The site treated here poses a mixed chemical problem: aromatic side chains offer broad, greasy surfaces, while lysine, arginine and aspartate side chains close by ask for charged or polar partners. A binder has to cover the first without leaving the second unsatisfied. The target was an AhpC/TSA family protein from Brevibacterium, and the binder was a 90-residue helical miniprotein. The structures and the changes in binding described below were all computed by a model; none was observed in an experiment.

Target sequence: MSERTLPDLMLPAHTGEDVPLLREAGSGGVLLVFVPYAFTPVCADELVELVALAGAFRSRGIAPLIVSCDTKYTLRAWAVAELGDEWDRVPLLSDFWPHGALSRACGVFDARRGGPHRTALLADASGSVLDEETADFGTPRDLGRFVR
Starting binder sequence: SEEEVLEEFLKDHKEFPKQEAKALVKFYEEEVAKMKNPKAEKILKKLKKVKDKDLKKKIALVVQLNKLRYKYYLEEEEEEEEEEEEEEEQ

A model of the two together, with the target as the first chain:
Amino acid sequence: MSERTLPDLMLPAHTGEDVPLLREAGSGGVLLVFVPYAFTPVCADELVELVALAGAFRSRGIAPLIVSCDTKYTLRAWAVAELGDEWDRVPLLSDFWPHGALSRACGVFDARRGGPHRTALLADASGSVLDEETADFGTPRDLGRFVR
Amino acid sequence: SEEEVLEEFLKDHKEFPKQEAKALVKFYEEEVAKMKNPKAEKILKKLKKVKDKDLKKKIALVVQLNKLRYKYYLEEEEEEEEEEEEEEEQ
């Protein structure tokens, strides 16, 4: 079967913990929000938006996660700068080492730009991808569409 | 406090593993080479001199490079769109 499923990978989070991706899938699944670079304008707005929506996702059993090819150190600094006291509300996962391992396994790595496409993947509790949306580079997306 | 949250994290994780440190420099060398931007080249030179244990300074330089990379790729996207429109009009 050629149906896409999330890989059995563990990624370091900005919290200092290592996150097993499939264990985070919860009863309602997981939303992986790939962002190209920490500390850029559109990505910063999306970080704030996802944190604001985290309760809605979690009430449906969906774990919201952000992924970029930045190191966990840069991601921690980013979360603190953008979210203040809410810096740990949503895990930010580092796909830096091996570079783009998760992004490549999901088919969302942009080799030209050296990071993930602006793709959001919704997957169920077993890790099967149910929905996908990719926005153009530099274009905002509506993450709220995934909570219906 | 926000500063304390970051400082405590850096204290507990104060070194890049050597493989990751080399990968970081190699990645930004390749990215900066594409950009042909003297400001990015200057920042890259500083990044190469930062000791692996000085994470705060590495983060600051990487942030500057990411902002320049973002601008570079945004401009490249706009140029490609213009070229495609010109070809279609011919």

In the starting model, helix 1 of the binder lay along the target's Lys72, Tyr73, Arg76 and Ala77. Helix 2 faced the target's Phe96, Trp97 and His99, and helix 4 ran past Tyr37, Tyr73 and Phe137 to reach Arg112 and Arg113. Swaps were tried on the best design so far, called the parent.

The first variant carried I59V, in the middle of binder helix 4. It came out ahead in the prediction and became the parent. Ile59 had packed against the target's Tyr73; Val59 kept that contact and also met Thr74. The smaller branched side chain may simply have fitted better beside these two residues. At the far end of the binder, Glu2 now hydrogen-bonded through its side chain to the backbone of target Asp85, although the two acidic groups also sat close together.

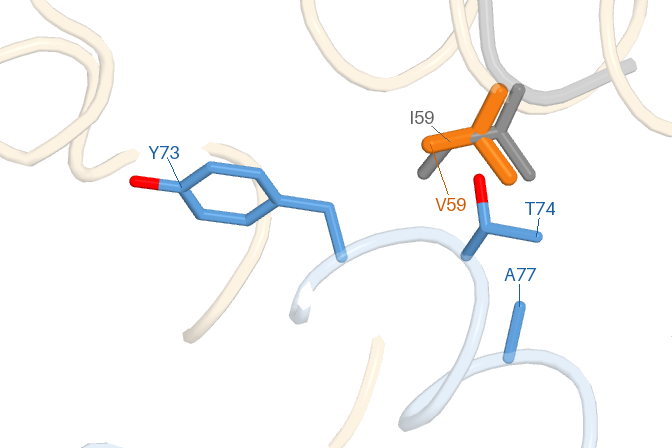
I59V, with the old side chain in gray, the new one in orange and the target's Tyr73, Thr74 and Ala77 in blue. Each close-up shows one of several predicted models, with close polar atoms joined by dashes; a bond that most other predictions lack is treated as absent in the text.

The next variant combined E2L+F9A, both on helix 1. It was expected to do about as well as the parent, which was retained. Glu2 had bonded to the Asp85 backbone, whereas Leu2 packed on the target's Phe39 instead. Phe9 had covered Gly16, Lys72, Tyr73 and Arg76; the small Ala9 lay against Arg76, Ala77 and Val80. Helix 1 had therefore resettled, and its new contacts perhaps offset the lost ones. The pair does not show what either swap did alone.

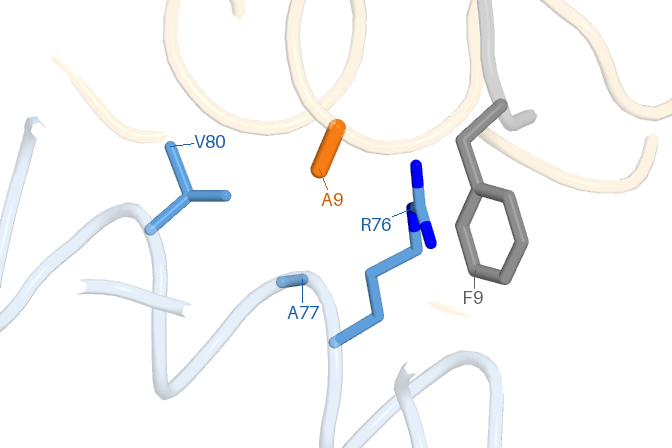
F9A, with the old binder laid onto the new pose and the target's Arg76, Ala77 and Val80 drawn.

L6I, also on helix 1, came out behind in the prediction, and the parent stood. Leu6 had packed on the target's Arg76 and Ala77, while Ile6 made no lasting contact with the target. Both side chains are greasy and of equal size, so the difference probably lay in shape, with the branch of isoleucine placed closer to the backbone. Glu2 also lost its bond to the Asp85 backbone.

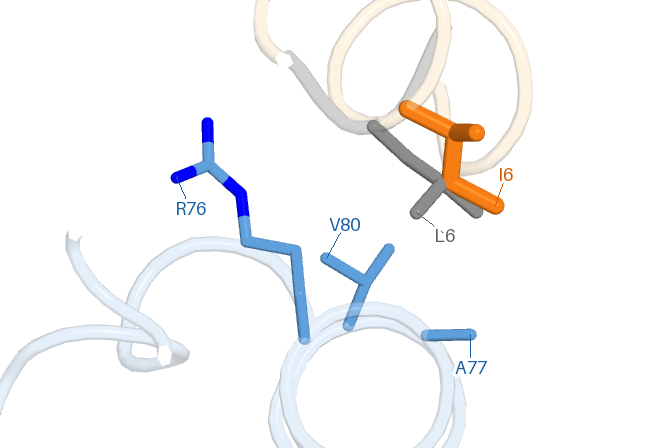
L6I beside the target's Arg76, Ala77 and Val80.

E15Q+N66H paired a swap in the loop after helix 1 with one on helix 4. The variant was expected to hurt binding and was not carried forward. Glu15 had formed a salt bridge with the target's Lys72; neutral Gln15 could not, and only grazed Tyr73. His66 kept the hydrogen bond to Asp70 that Asn66 had made, but lost the one to the backbone of Ala38. Loss of the charge pair is a plausible cause, though the two swaps were never separated.

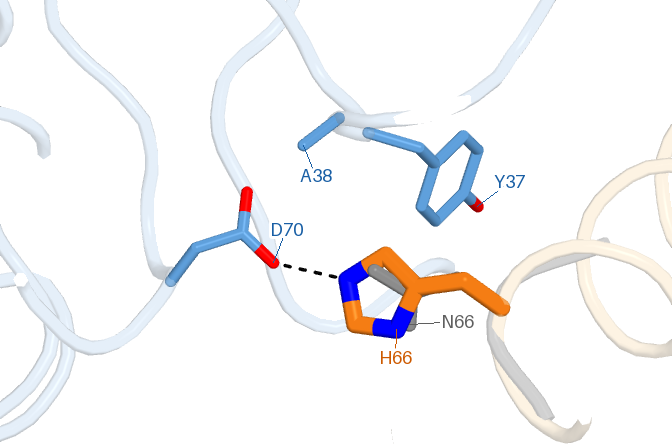
N66H beside the target's Tyr37, Ala38 and Asp70.

A23N changed a residue on helix 2 that faced the target's aromatic patch. This variant fell far behind in the prediction, leaving the parent unchanged. Ala23 had packed on Phe96 and Trp97; Asn23 touched only Trp97. A polar amide is likely to be a poor match for such a greasy surface, since burying it costs water contacts.

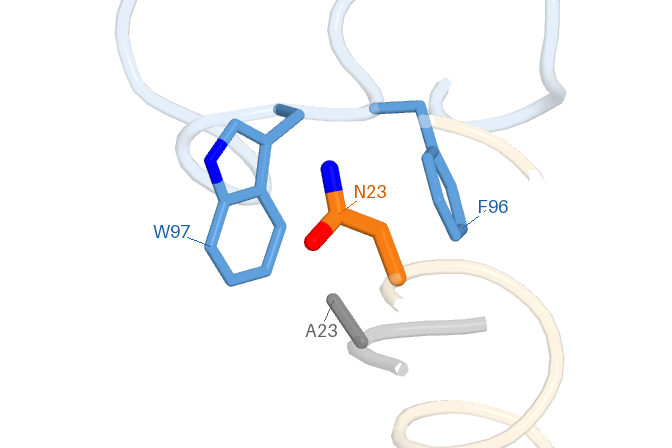
A23N beside the target's Phe96 and Trp97.

In F9Y+E76D, one swap sat on helix 1 and the other on helix 4. The prediction put it far behind, and the parent was kept. Tyr9 touched the same target residues as Phe9 had: Gly16, Lys72, Tyr73 and Arg76. Glu76 had made a salt bridge with the target's Arg112, which the shorter Asp76 hardly reached. The lost charge pair may have contributed, but the added hydroxyl on Tyr9 cannot be ruled out.

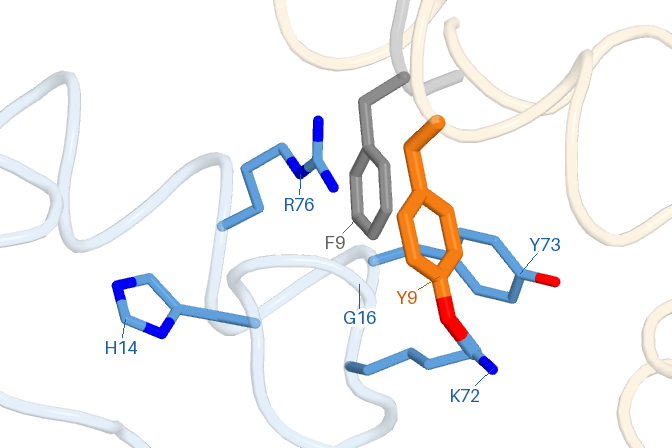
F9Y beside the target's His14, Gly16, Lys72, Tyr73 and Arg76.

Q19R+N66S joined a helix 2 swap to another at position 66 on helix 4. It, too, was expected to hurt badly, and the parent remained in place. Gln19 had only brushed the target's Trp97, and Arg19 found no stable partner. Asn66 had hydrogen-bonded to Asp70 and to the Ala38 backbone; the shorter Ser66 gave up both and bonded to Thr74. Losing the two bonds of Asn66 is one likely reason, with the share due to Arg19 unknown.

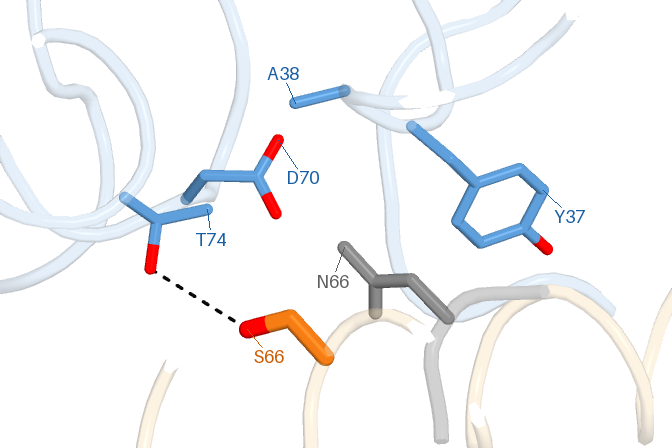
N66S beside the target's Tyr37, Ala38, Asp70 and Thr74.

Y28F, on helix 2, was predicted to be about even with the parent, which was not replaced. Tyr28 had come only marginally near the target's Asp70, and Phe28 made no steady contact at all. With so little at stake, removing the hydroxyl would be expected to matter little.

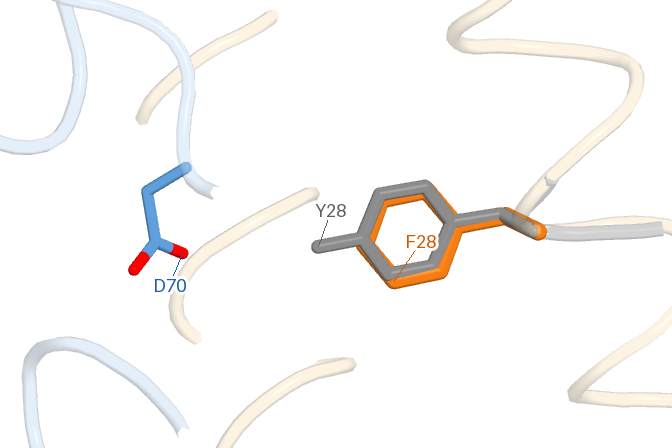
Y28F beside the target's Asp70.

A23F returned to the helix 2 position facing the aromatic patch. It came out ahead in the prediction and became the new parent. Where Ala23 had packed on the target's Phe96 and Trp97, Phe23 covered both and added His99. A large aromatic side chain probably suited this spot because it buried more greasy surface against rings.

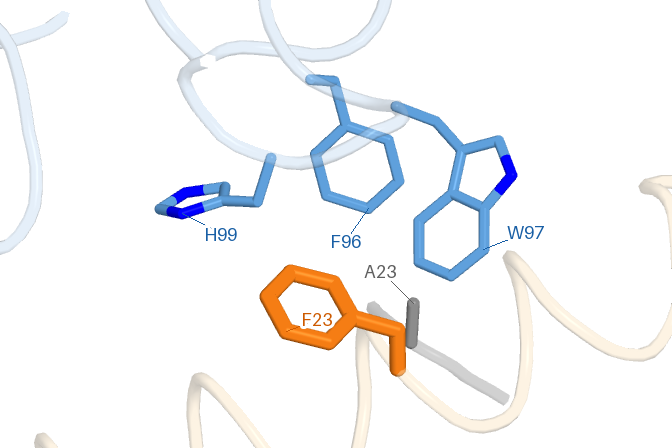
A23F beside the target's Phe96, Trp97 and His99.

F16M, in the loop between helices 1 and 2, left the prediction essentially level, and the parent was retained. Phe16 had packed on the target's Thr71, Tyr73 and Phe96; Met16 held only Tyr73. Nearby, binder His13 gained a hydrogen bond to Lys72, while Glu2 lost its bond to the Asp85 backbone. Methionine is still greasy and flexible, which may have softened the loss of the ring.

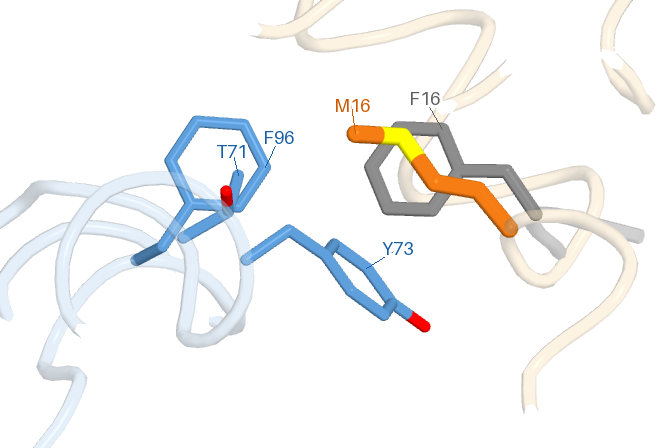
F16M beside the target's Thr71, Tyr73 and Phe96.

R69M, on helix 4, was likewise expected to make little difference, and the parent stayed. Arg69 had packed on the target's Tyr37 and hydrogen-bonded through its side chain to the Arg113 backbone. Met69 kept the first contact and lost the second. The retained greasy packing may have been worth about as much as the bond.

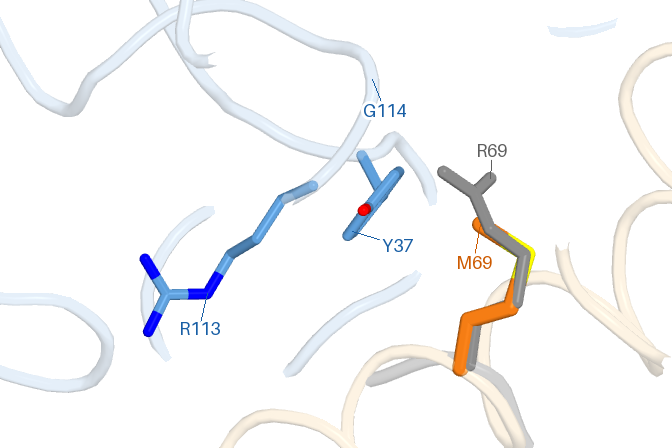
R69M beside the target's Tyr37, Arg113 and Gly114.

F23L+K56F altered the new aromatic on helix 2 together with a helix 4 residue that had no steady target contact. The variant fell far behind in the prediction and was dropped. Phe23 had covered the target's Phe96, Trp97 and His99; Leu23 reached only Trp97. Phe56 still met nothing on the target. The smaller, non-aromatic Leu23 probably accounted for some of the loss, but an extra exposed phenylalanine could also have hurt.

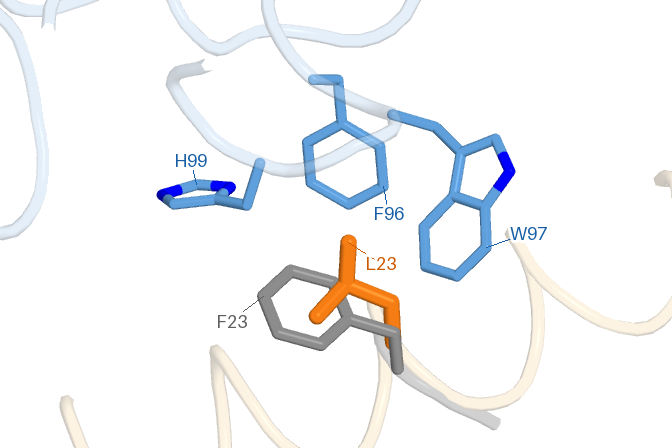
F23L beside the target's Phe96, Trp97 and His99.

K67R+Y70F placed two conservative swaps on helix 4. It came out roughly even with the parent, which was left as it was. Lys67 had packed on the target's Phe39, and Arg67 hardly did. Phe70 kept every contact of Tyr70, with Tyr37, Thr40, Pro41 and Phe137. The ring therefore seemed to matter more than its hydroxyl, which had made no hydrogen bond to the target.

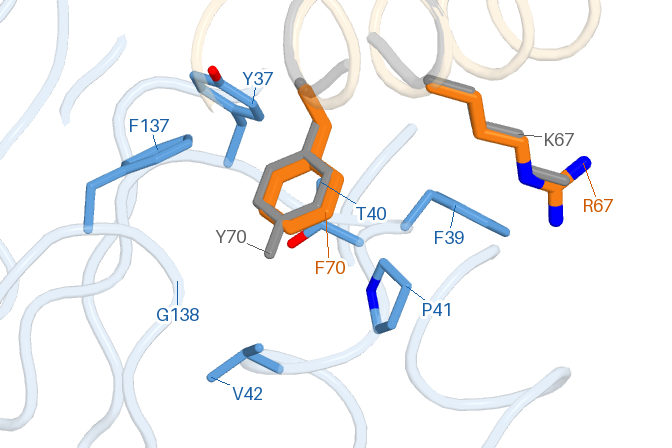
Y70F and K67R beside the target's Tyr37, Phe39, Thr40, Pro41, Val42, Phe137 and Gly138.

F27L+E80I combined a helix 2 swap with one near the end of helix 4. The pair came out ahead in the prediction, and both swaps passed into the parent. Phe27 had packed on the target's His99 and Gly114; Leu27 held only His99. Glu80 had made a salt bridge with Arg112, whereas Ile80 had no steady contact. These contacts do not explain the gain, and neither swap can be credited with it. Other binder acids, Glu76 and Glu77, still paired with Arg112, which may have made Glu80 dispensable.

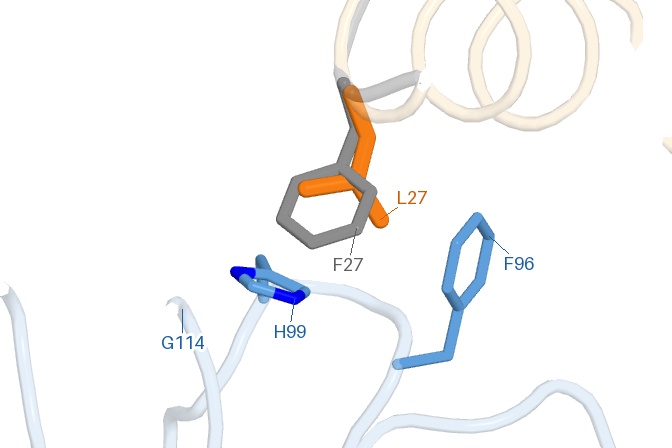
F27L beside the target's Phe96, His99 and Gly114.

V62Q, on helix 4, came out behind in the prediction, so the parent was unchanged. Val62 had only skimmed the target's Thr74, and Gln62 was just as marginal against Thr71 and Thr74. The contacts say little about why; a polar side chain may have been less welcome at this edge of the interface.

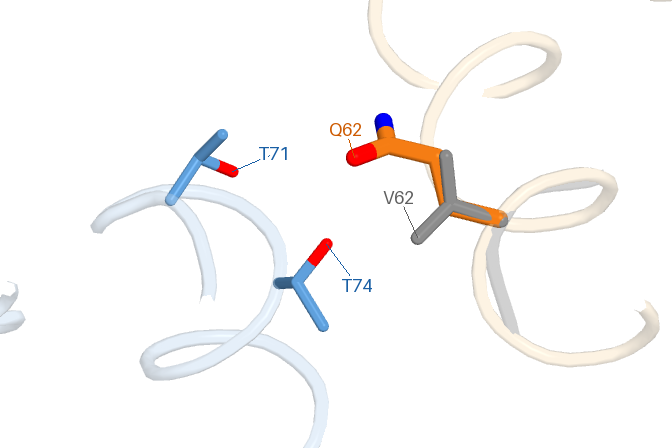
V62Q beside the target's Thr71 and Thr74.

F16M+V63A brought back the loop swap along with one on helix 4. It was predicted to match the parent closely and was not adopted. Met16 again kept Tyr73 and lost Thr71 and Phe96. Ala63 still packed on the target's Phe39, as Val63 had. Both positions apparently tolerated a change in greasy side chain.

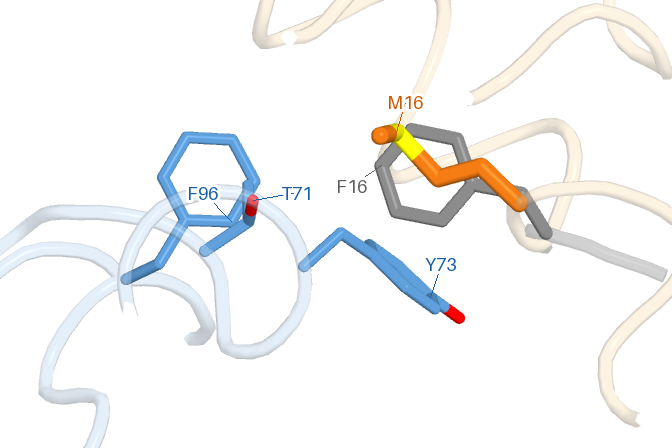
F16M beside the target's Thr71, Tyr73 and Phe96.

The best design was therefore the parent carrying I59V, A23F, F27L and E80I, and it was predicted to bind far better than the starting binder.

Final binder sequence: SEEEVLEEFLKDHKEFPKQEAKFLVKLYEEEVAKMKNPKAEKILKKLKKVKDKDLKKKVALVVQLNKLRYKYYLEEEEEIEEEEEEEEEQ

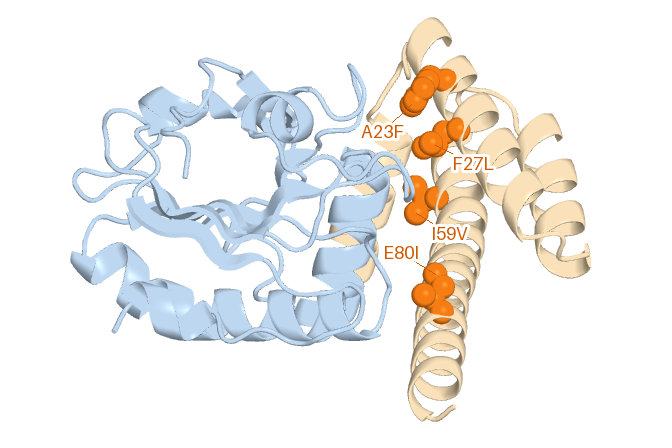
The whole final complex, with the target in pale blue, the binder in pale orange and the side chains that differ from the start as orange spheres.

Taken together, the predictions favored a binder that met the target's aromatic patch at Phe96, Trp97 and His99 with a large aromatic side chain at position 23. Phenylalanine beat alanine there, and asparagine did badly; leucine also did badly, though alongside K56F. Near Tyr73 and Thr74, valine was preferred to isoleucine at position 59, and against Arg76 and Ala77, leucine was preferred to isoleucine at position 6. Position 70 needed a ring against Tyr37 and Phe137, with or without a hydroxyl.

Polar partners mattered more selectively. Asn66, bonded to Asp70 and the Ala38 backbone, was best left alone, since both variants that changed it came out behind, each with a second swap. Acidic side chains at positions 76 and 77 suited Arg112, and Glu15 suited Lys72, but the tests at 76 and 15 were paired and 77 was never varied. Positions 16, 28 and 69 were more forgiving. What the predictions advise against is a polar side chain facing the aromatic patch, and giving up a charge pair or hydrogen bond with nothing to replace it.